# Shaping a nanobody against mouse Bspry

The site on mouse B box and SPRY domain-containing protein (Bspry) posed a problem of mixed chemistry. Aromatic and small apolar side chains lay among charges of both signs, so a binder had to cover greasy surface without stranding polar groups away from water. Every structure and outcome here was a computed prediction, not a laboratory measurement.

Target sequence: SPLLTQLWAASVLGSLSGVEEVLIDERTVSPLLHLSEDRRTLTFIAKKSKVCSDEPERFDHWPNALAATAFQTGLHAWIVNVKHSCAYKVGVASDQLPRKGSGNDCRLGHNAFSWVFSRYDQEFCFSHNGYHEPLPLLRCPAQLGMLLDLQAGELVFYEPASGTVLHIHRASFPQVLFPVFAVADQLISIVRGPLAT

Starting nanobody: EVQLVESGGGVVQPGGSLRLSCAASGFTFSSYAMYWYRQAAGIERELIASIYSGGSTNYVDSVKGRFTISRDNSENTMYLQMNSLRAEDTGLYYCASRDIPTGWTTEYDFDYWGQGTLVTVSS

In silico complex, binder last:
């Protein structure tokens, strides 16, 4: 039952001690983004950076970045502070997500390689493979938590402050998934997990 | 031919107020997000406030509570009300429009800028 799964996930989140330390892979960061020294904050910038190195892994059009850590098995959680942005996407992407070009194959949520919760203005959606499911949120979350259960094939988006589950997506995920990020207004920051729970 | 023209800059004492205006033409103003940036000497331009067609606004922490962005779609004009001004607010203020509509456009180089209006906060 989807309701029982949602209640179980909320209970599991309350009993789990760890939100993983997720750091952004600097080699993937779009020239439209500045990455902080601690590799947690992506800031949208006015012009493409001229100092970005030429990397095969770097997104060159969309303001995307990937985390350095890939997930292949198990249960993983991470939190993003989104309070400073009215335009962002967060979720997971396959290692097969193309990096170059202006097409939908690199645009998060518009292809088979990316699964994202997105905000633009006052609108929220979950997107995958070009299908966009509007999410009628009652308020804008300040933080957005992600829980990925690769054994069950579930990706959960939740609000850490309230414990509210915002969306659950079930899928047969590919072997390798990375946390993925995009920001087109101000900044988003990966939150360090609590030390003990 | 898109034009963005800022006005309202000037010299003001700390604690004072200014209202900047950005008059827009050459595009459907009401459909696009609008932005204020500032550039202090020796520093890269920073986004300080944004306003979206659906009513969302966003501010950098250093101006929250002191600056208010607004727009009048009937006049194709965006405003920045700046209160409680500080010396660190000194800089060149630019308005900008970017084509980041619903779902984020593929046209990332649809990016228009004004020439800037100077704000100087000095005692």
């Amino acid at each position: 039952s989807p309701l029982l799964t949602q209640l179980w996930a909320a209970s599991v989140l309350g009993s789990l001690s760890g939100v993983e330390e997720v750091l952004i892979d600097e080699r993937t960061v779009s020239p439209l983004l500045h990455l902080s020294e601690d590799r947690r904050t992506l800031t949208f910038i006015a012009k493409k950076s001229k100092v970005c190195s030429d990397e095969p892994e770097r997104f060159d059009h969309w303001p995307n970045a990937l985390a350095a850590t890939a997930f292949q098995t198990g249960l993983h959680a991470w939190i993003v502070n989104v309070k400073h942005s009215c335009a962002y996407k967060v979720g997971v992407a396959s290692d097969q997500l193309p990096r170059k070009g202006s097409g939908n194959d690199c645009r998060l949520g518009h292809n088979a390689f990316s699964w994202v919760f997105s905000r633009y203005d006052q609108e929220f959606c979950f997107s995958h493979n070009g299908y966009h499911e509007p999410l009628p949120l009652l308020r804008c979350p300040a933080q957005l938590g992600m829980l990925l259960d690769l054994q069950a094939g579930e990706l959960v988006f939740y609000e850490p402050a309230s414990g509210t589950v915002l969306h659950i997506h079930r899928a047969s995920f590919p072997q390798v998934l990375f946390p993925v990020f995009a920001v087109a207004d101000q900044l988003i920051s990966i939150v360090r997990g609590p030390l003990a729970t | 031919e898109v034009q963005l023209v800022e006005s309202g800059g000037g010299v003001v004492q700390p604690g004072g107020s200014l209202r900047l205006s950005c008059a827009a033409s050459g595009f459907t103003f009401s459909s696009y997000a609008m932005y204020w940036y500032r550039q202090a000497a020796g520093i890269e331009r920073e986004l300080i406030a944004s306003i979206y067609s659906g009513g969302s606004t966003n501010y950098v922490d250093s101006v929250k509570g002191r600056f208010t962005i607004s727009r009048d779609n009937s006049e194709n004009t965006m405003y920045l009300q700046m209160n409680s001004l500080r010396a660190e607010d000194t800089g060149l203020y630019y308005c900008a429009s970017r084509d980041i509509p619903t779902g984020w456009t593929t046209e990332y180089d649809f990016d228009y800028w004004g020439q800037g209006t100077l704000v100087t906060v000095s005692s």

Numbering is sequential along each chain, not by an antibody scheme. All substitutions were in the binder, and each mutant was compared with the incumbent, the best design so far.

## 1. Positions 102, 105 and 106

The first mutant changed CDR3: T to K at position 102, T to D at 105 and T to L at 106. The threonines had only grazed target Y120, R107 and W62. The set was a predicted gain for binding and became the incumbent.

D105 formed a salt bridge with target K89 and a hydrogen bond to H110, while L106 met target A87 and bonded through its backbone to R107. Charge pairing and apolar contact may both have helped.

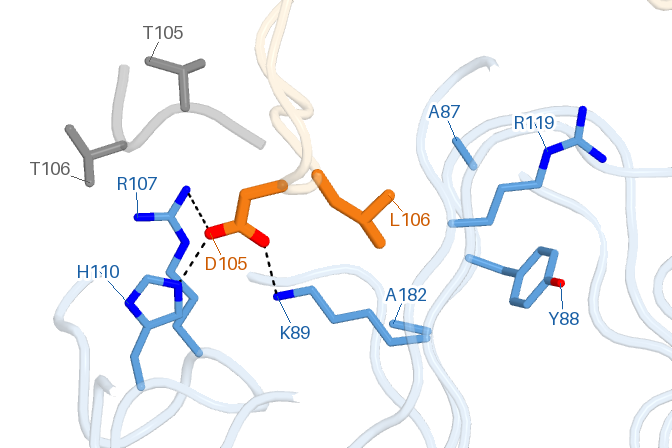
T to L at 106 and T to D at 105, old side chains in gray overlaid on the new pose, new ones in orange, and target residues including A87, K89, R107 and H110 in blue. Each close-up shows one of several predicted models, with close polar atoms joined by dashes; the discussion ignores those that don't recur across predictions.

## 2. Position 106

L to F at position 106 replaced the leucine resting on target A87. This form was predicted to grip about as tightly and was not kept. The ring reached a patch comprising target P63, A87, Y88, K89, Y120, A182 and A184, but binder S56 lost contacts, perhaps offsetting the added packing.

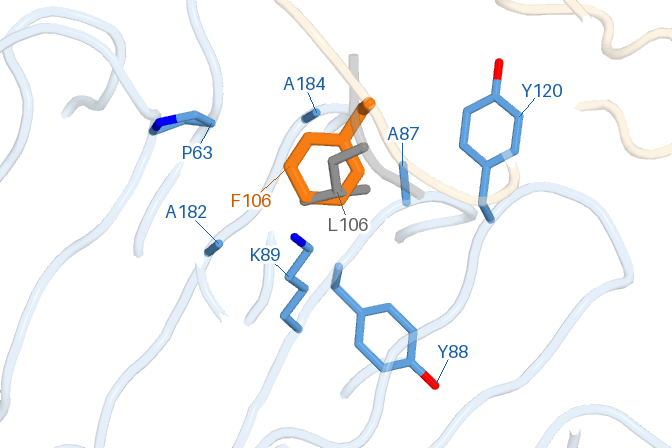
L to F at 106, among target residues including Y88, K89 and Y120.

## 3. Positions 99 and 106

D to I at position 99, which had no steady partner, accompanied L to W at 106, beside target A87. Calculations indicated that the pair was neutral toward complex formation, and the incumbent stayed. W106 covered much the same patch as phenylalanine, while I99 found no partner. Broader contact again brought no clear advantage.

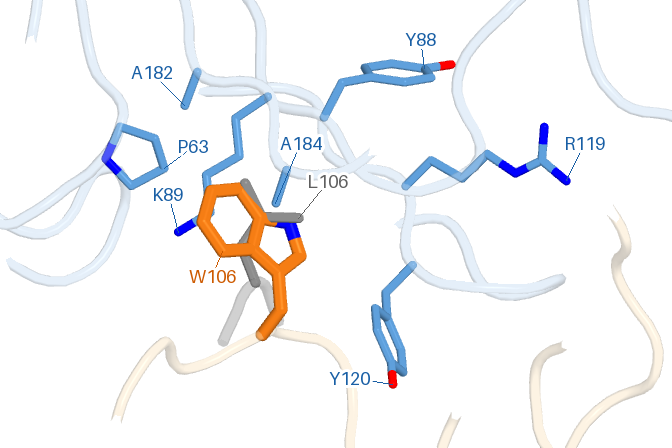
L to W at 106, with target P63, Y88, K89 and Y120.

## 4. Positions 101, 102 and 105

This mutant combined P to Y at position 101, K to E at 102 and D to S at 105. Of the old residues, only D105 was firmly engaged, with target K89 and H110. The set underperformed the incumbent in prediction and was dropped. The pose shifted, and E102 paired with target R107, apparently too little to replace the aspartate's lost bonds.

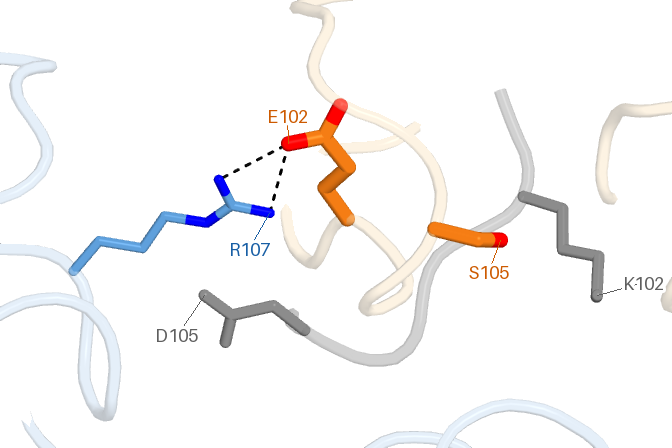
D to S at 105 and K to E at 102 near target R107, with the old binder overlaid on the new pose.

## 5. Positions 100, 102 and 105

I to F at position 100 and K to S at 102 replaced residues with little target contact, while D to T at 105 replaced the partner of target K89. Predicted recognition was far poorer, and the mutant was discarded. F100 leaned on target Y120, but T105 made only glancing contacts. The missing salt bridge was a plausible cause, though not isolated.

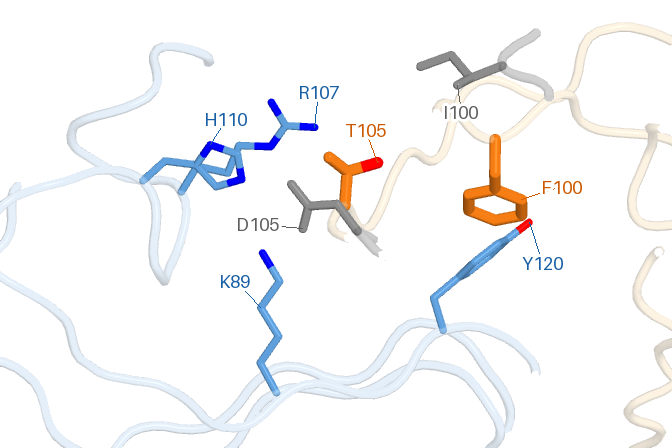
D to T at 105 and I to F at 100, with target K89, R107, H110 and Y120.

## 6. Positions 102 and 106

K to S at position 102 removed a lysine that brushed target Y120, and L to F at 106 enlarged the residue on target A87. Together they appeared to favor predicted binding slightly, giving a new incumbent.

F106 spread over the patch around target Y88, and S102 had no steady partner. Since phenylalanine alone had been neutral, the serine probably tipped the balance, perhaps by removing a positive charge near a basic surface.

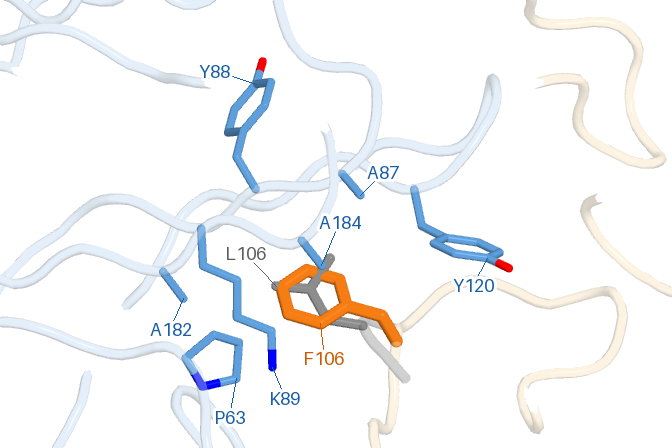
L to F at 106, beside target A87, Y88, K89 and Y120.

## 7. Positions 52, 59, 105, 106 and 108

CDR2 received Y to R at position 52 and Y to Q at 59; CDR3 received D to V at 105, F to W at 106 and Y to W at 108. Y52 had contacted target C86, Y120, D121 and D185, and Y59 had skimmed Q186. The CDR3 residues had held target K89 and R107, the Y88 patch, and L32, respectively.

The set was a large predicted loss for binding and was rejected. No reliable pose emerged, so contacts could not explain it.

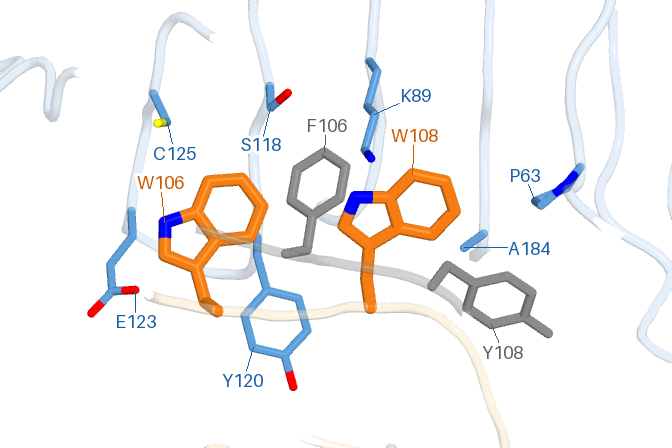
F to W at 106 and Y to W at 108, with the old binder overlaid on the new pose near target P63, K89 and Y120.

## 8. Positions 52, 106, 107 and 108

Y to F at position 52 came with F to D at 106, E to Y at 107 and Y to I at 108. The old residues' target partners included D185, the Y88 patch, R107 and L32, respectively. This form was predicted to grip far less tightly and was dropped.

F52 lacked the hydroxyl that had bonded to target D185, and binder position 107 lost its salt bridge. D106 paired with target K89 but gave up the broad aromatic packing. Any of these could have contributed.

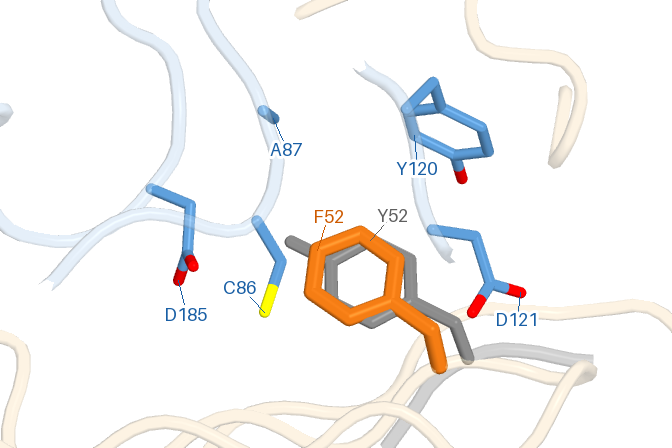
Y to F at 52, with target C86, A87, Y120, D121 and D185.

## 9. Positions 101, 105 and 106

P to D at position 101, previously unengaged, joined D to T at 105 and F to T at 106, which had held the target's basic pair and Y88 patch. Calculations indicated that the set strongly disfavored complex formation, so the incumbent remained.

In a shifted pose, T105 had no partner and T106 lay against target H61 and W62. Binder W104 moved onto the vacated patch, apparently without compensating.

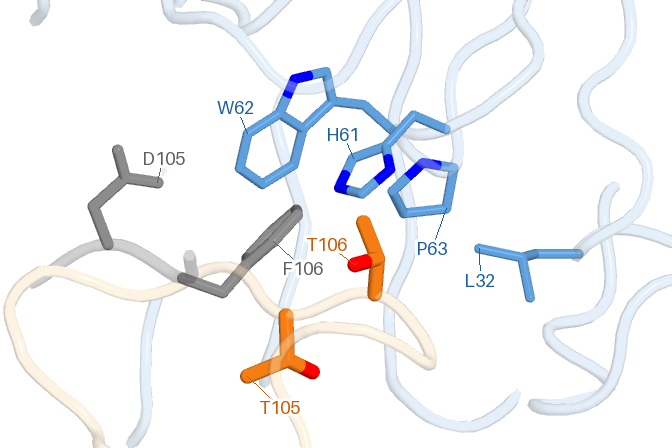
F to T at 106 and D to T at 105, with the old binder overlaid on the new pose beside target L32, H61, W62 and P63.

## 10. Positions 102, 105 and 106

S to E at position 102, which lacked a partner, accompanied D to T at 105 and F to T at 106, both in contact with target K89. The set underperformed the incumbent in prediction and was not kept. The pose shifted, and E102 took over the bonds to target K89, R107 and H110. That replacement carboxylate may explain why the loss was smaller than in mutant 9.

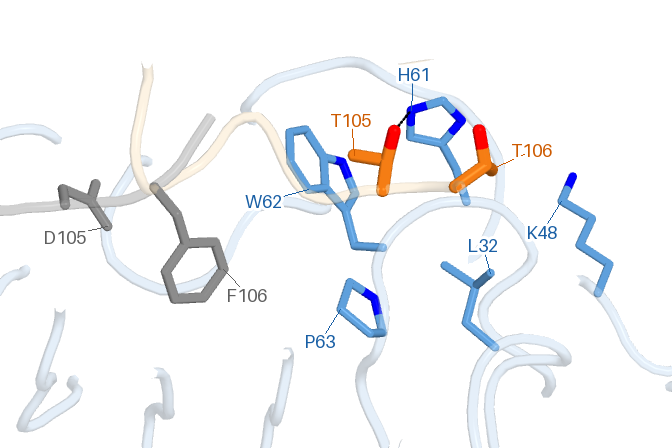
F to T at 106 and D to T at 105, with the old binder overlaid on the new pose near target L32, K48, H61 and W62.

## 11. Positions 35, 99, 100, 101 and 112

Y to H at position 35 in CDR1 was combined with D to I at 99, I to K at 100, P to S at 101 and Y to S at 112. Y35 had grazed target D185 and I100 had rested on target Y120; the others were unengaged. Predicted recognition was better, and all five were carried forward.

I99 now packed against target Y120 and A184, S101 met Y120, and binder S102 bonded to target R107. A better fit around Y120 seemed likely, but no single substitution could be credited.

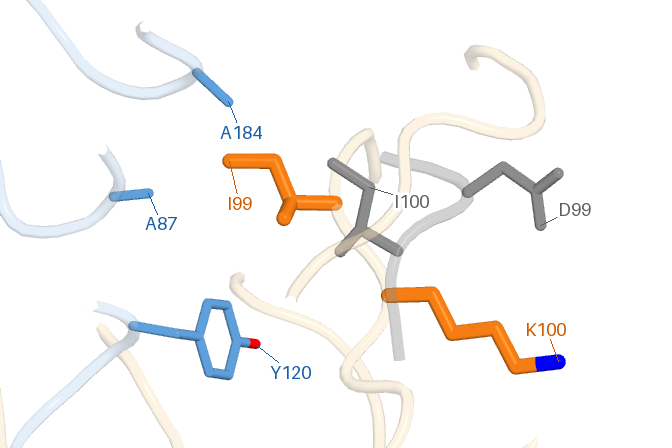
D to I at 99 and I to K at 100, with the old binder overlaid on the new pose by target A87, Y120 and A184.

## 12. Position 32

Y to N at position 32 replaced a CDR1 ring that just reached target Y120. On its own, it appeared binding-neutral in the model and was not adopted. N32 made no steady contact, suggesting that the ring had contributed little.

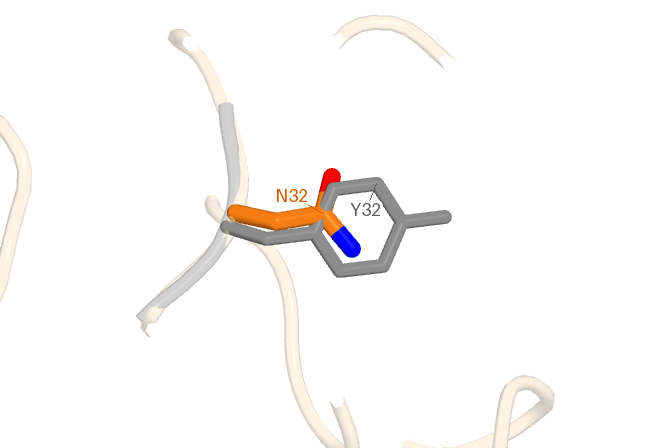
Y to N at 32, with no target residue near enough to draw.

## 13. Positions 101, 104 and 107

The substitutions were S to Y at position 101, W to H at 104 and E to T at 107. S101 had touched target Y120, W104 had covered target H110, C125, S127 and H132, and E107 had met target W62.

The set was predicted to be binding-neutral, leaving the incumbent in place. Y101 bonded to target E123 while H104 kept C125 and H132, so gains and losses may have cancelled.

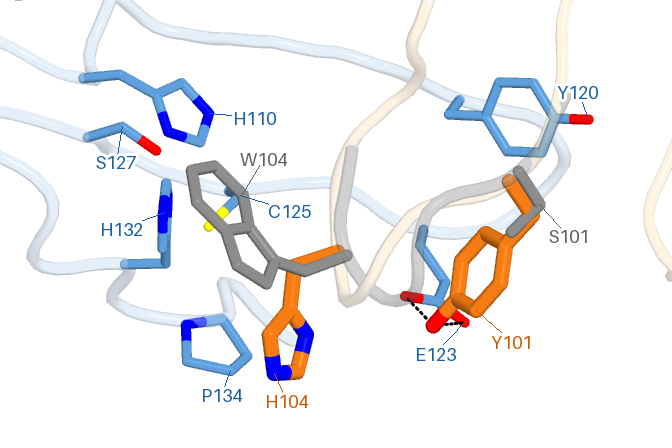
W to H at 104 and S to Y at 101, with target Y120, E123, C125 and H132.

## 14. Position 101

S to Y at position 101, against target Y120, was next made alone. This form was expected to grip about as tightly and was not kept. The hydrogen bond to target E123 reappeared without benefit, suggesting that the previous mutant's other substitutions had cost little after all.

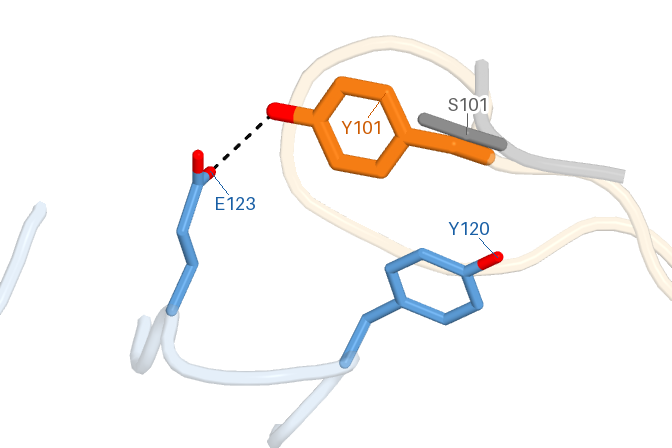
S to Y at 101, with target Y120 and E123.

## 15. Position 32

Y to L at position 32 replaced the ring at the edge of target Y120. Calculations indicated that it was neutral toward complex formation, and tyrosine stayed. L32 made similarly faint contact, consistent with a tolerant, peripheral position.

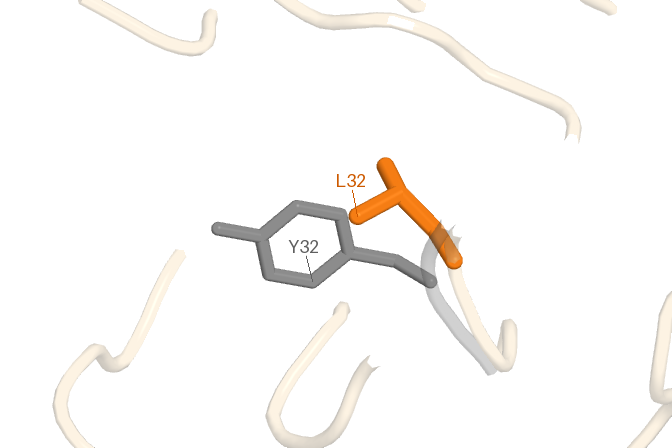
Y to L at 32, with no target residue near enough to draw.

## 16. Position 106

F to W at position 106 enlarged the ring lying on target A87, Y88, K89, Y120 and A184. The mutant slightly outperformed the incumbent in prediction and replaced it.

W106 added target P63 and A182 and a hydrogen bond to the R119 backbone. The indole NH, a donor that phenylalanine lacks, may have helped, although mutant 3 suggested that any benefit depended on the surrounding loop.

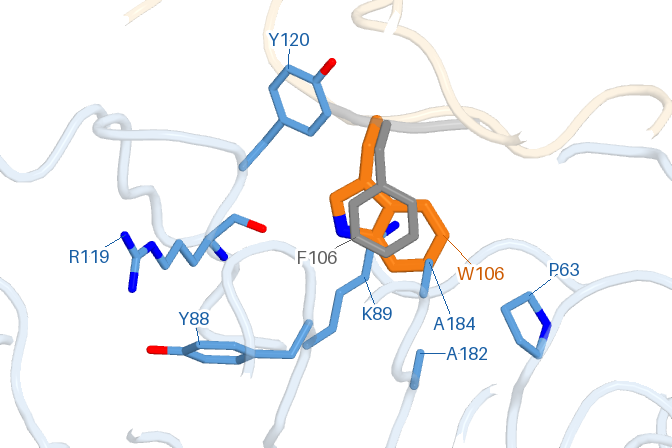
F to W at 106, with target P63, Y88, R119, Y120 and A182.

## 17. Position 100

K to M at position 100 removed a charge that skimmed target Y120. Predicted recognition was intact but no better, so lysine stayed. M100 was equally marginal, suggesting that this charge mattered little.

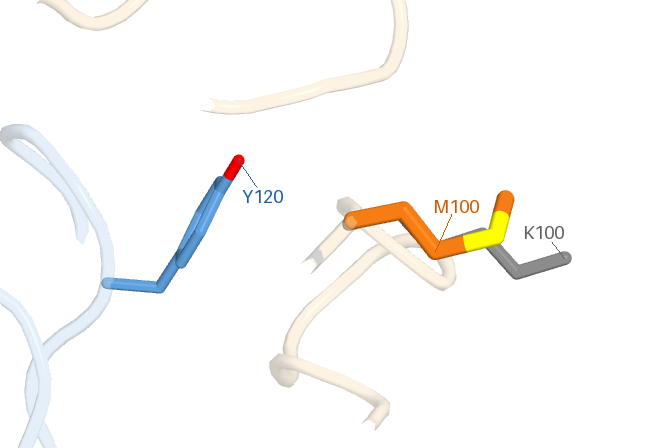
K to M at 100, beside target Y120.

## 18. Position 33

A to W at position 33 enlarged a CDR1 residue whose backbone bonded to target Y120. Taken alone, it appeared to disfavor modelled binding and was rejected. W33 contacted target C86, A87, Y120 and D121, but the backbone bond vanished, binder Y52 left target Y120, and binder S50 lost target D185. The indole probably crowded CDR2.

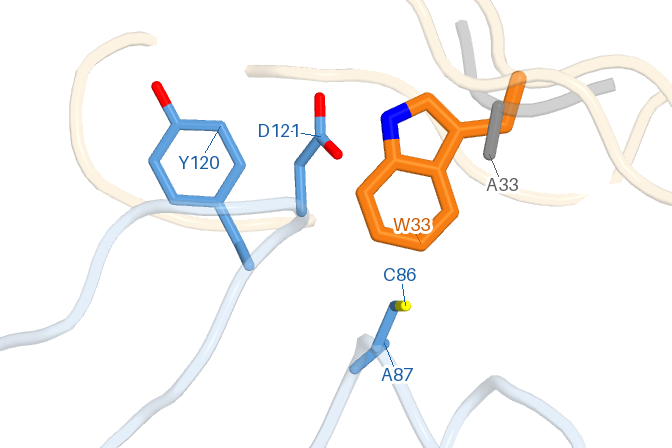
A to W at 33, with target C86, A87, Y120 and D121.

## The resulting design

Mutant 16 was the overall best, carrying the substitutions accumulated through mutants 1, 6, 11 and 16. It was predicted to bind far better than the start, with a confidently modelled interface.

Final sequence: EVQLVESGGGVVQPGGSLRLSCAASGFTFSSYAMHWYRQAAGIERELIASIYSGGSTNYVDSVKGRFTISRDNSENTMYLQMNSLRAEDTGLYYCASRIKSSGWDWEYDFDSWGQGTLVTVSS

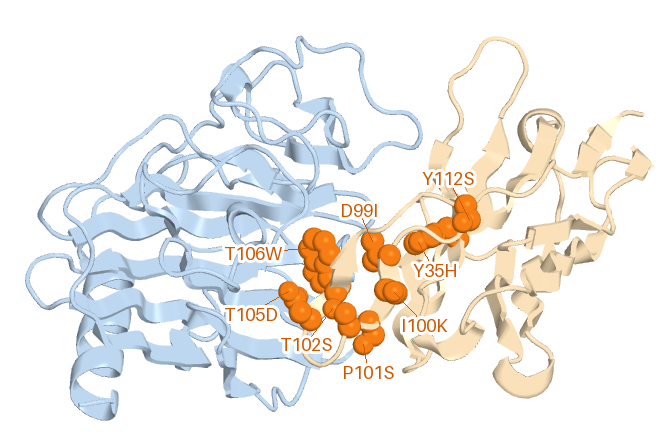
The final complex, with the target pale blue, the binder pale orange and side chains that differ from the start as orange spheres.

## What the predictions favored

In CDR3, the predictions favored aspartate at position 105, facing target K89, R107 and H110, and a large hydrophobic residue at 106 on the Y88 patch, with tryptophan narrowly preferred in the final loop. Isoleucine at 99 and serine at 101 packed against target Y120, though their benefit was seen only within a set.

In CDR2, the best model kept tyrosine at 52 and small polar residues at 50, 56 and 58, forming hydrogen bonds around target D121 and D185. Binder Y37, R45, R98 and W113 covered target A46 but were never varied. Positions 32, 100 and 101 tolerated the single substitutions tried, and 104 and 107 tolerated smaller residues within a set.

The predictions argued against bulk at position 33. They also disfavored every mutant that removed the carboxylate at 105, put a small polar residue at 106 or replaced Y52, although those substitutions always came with others.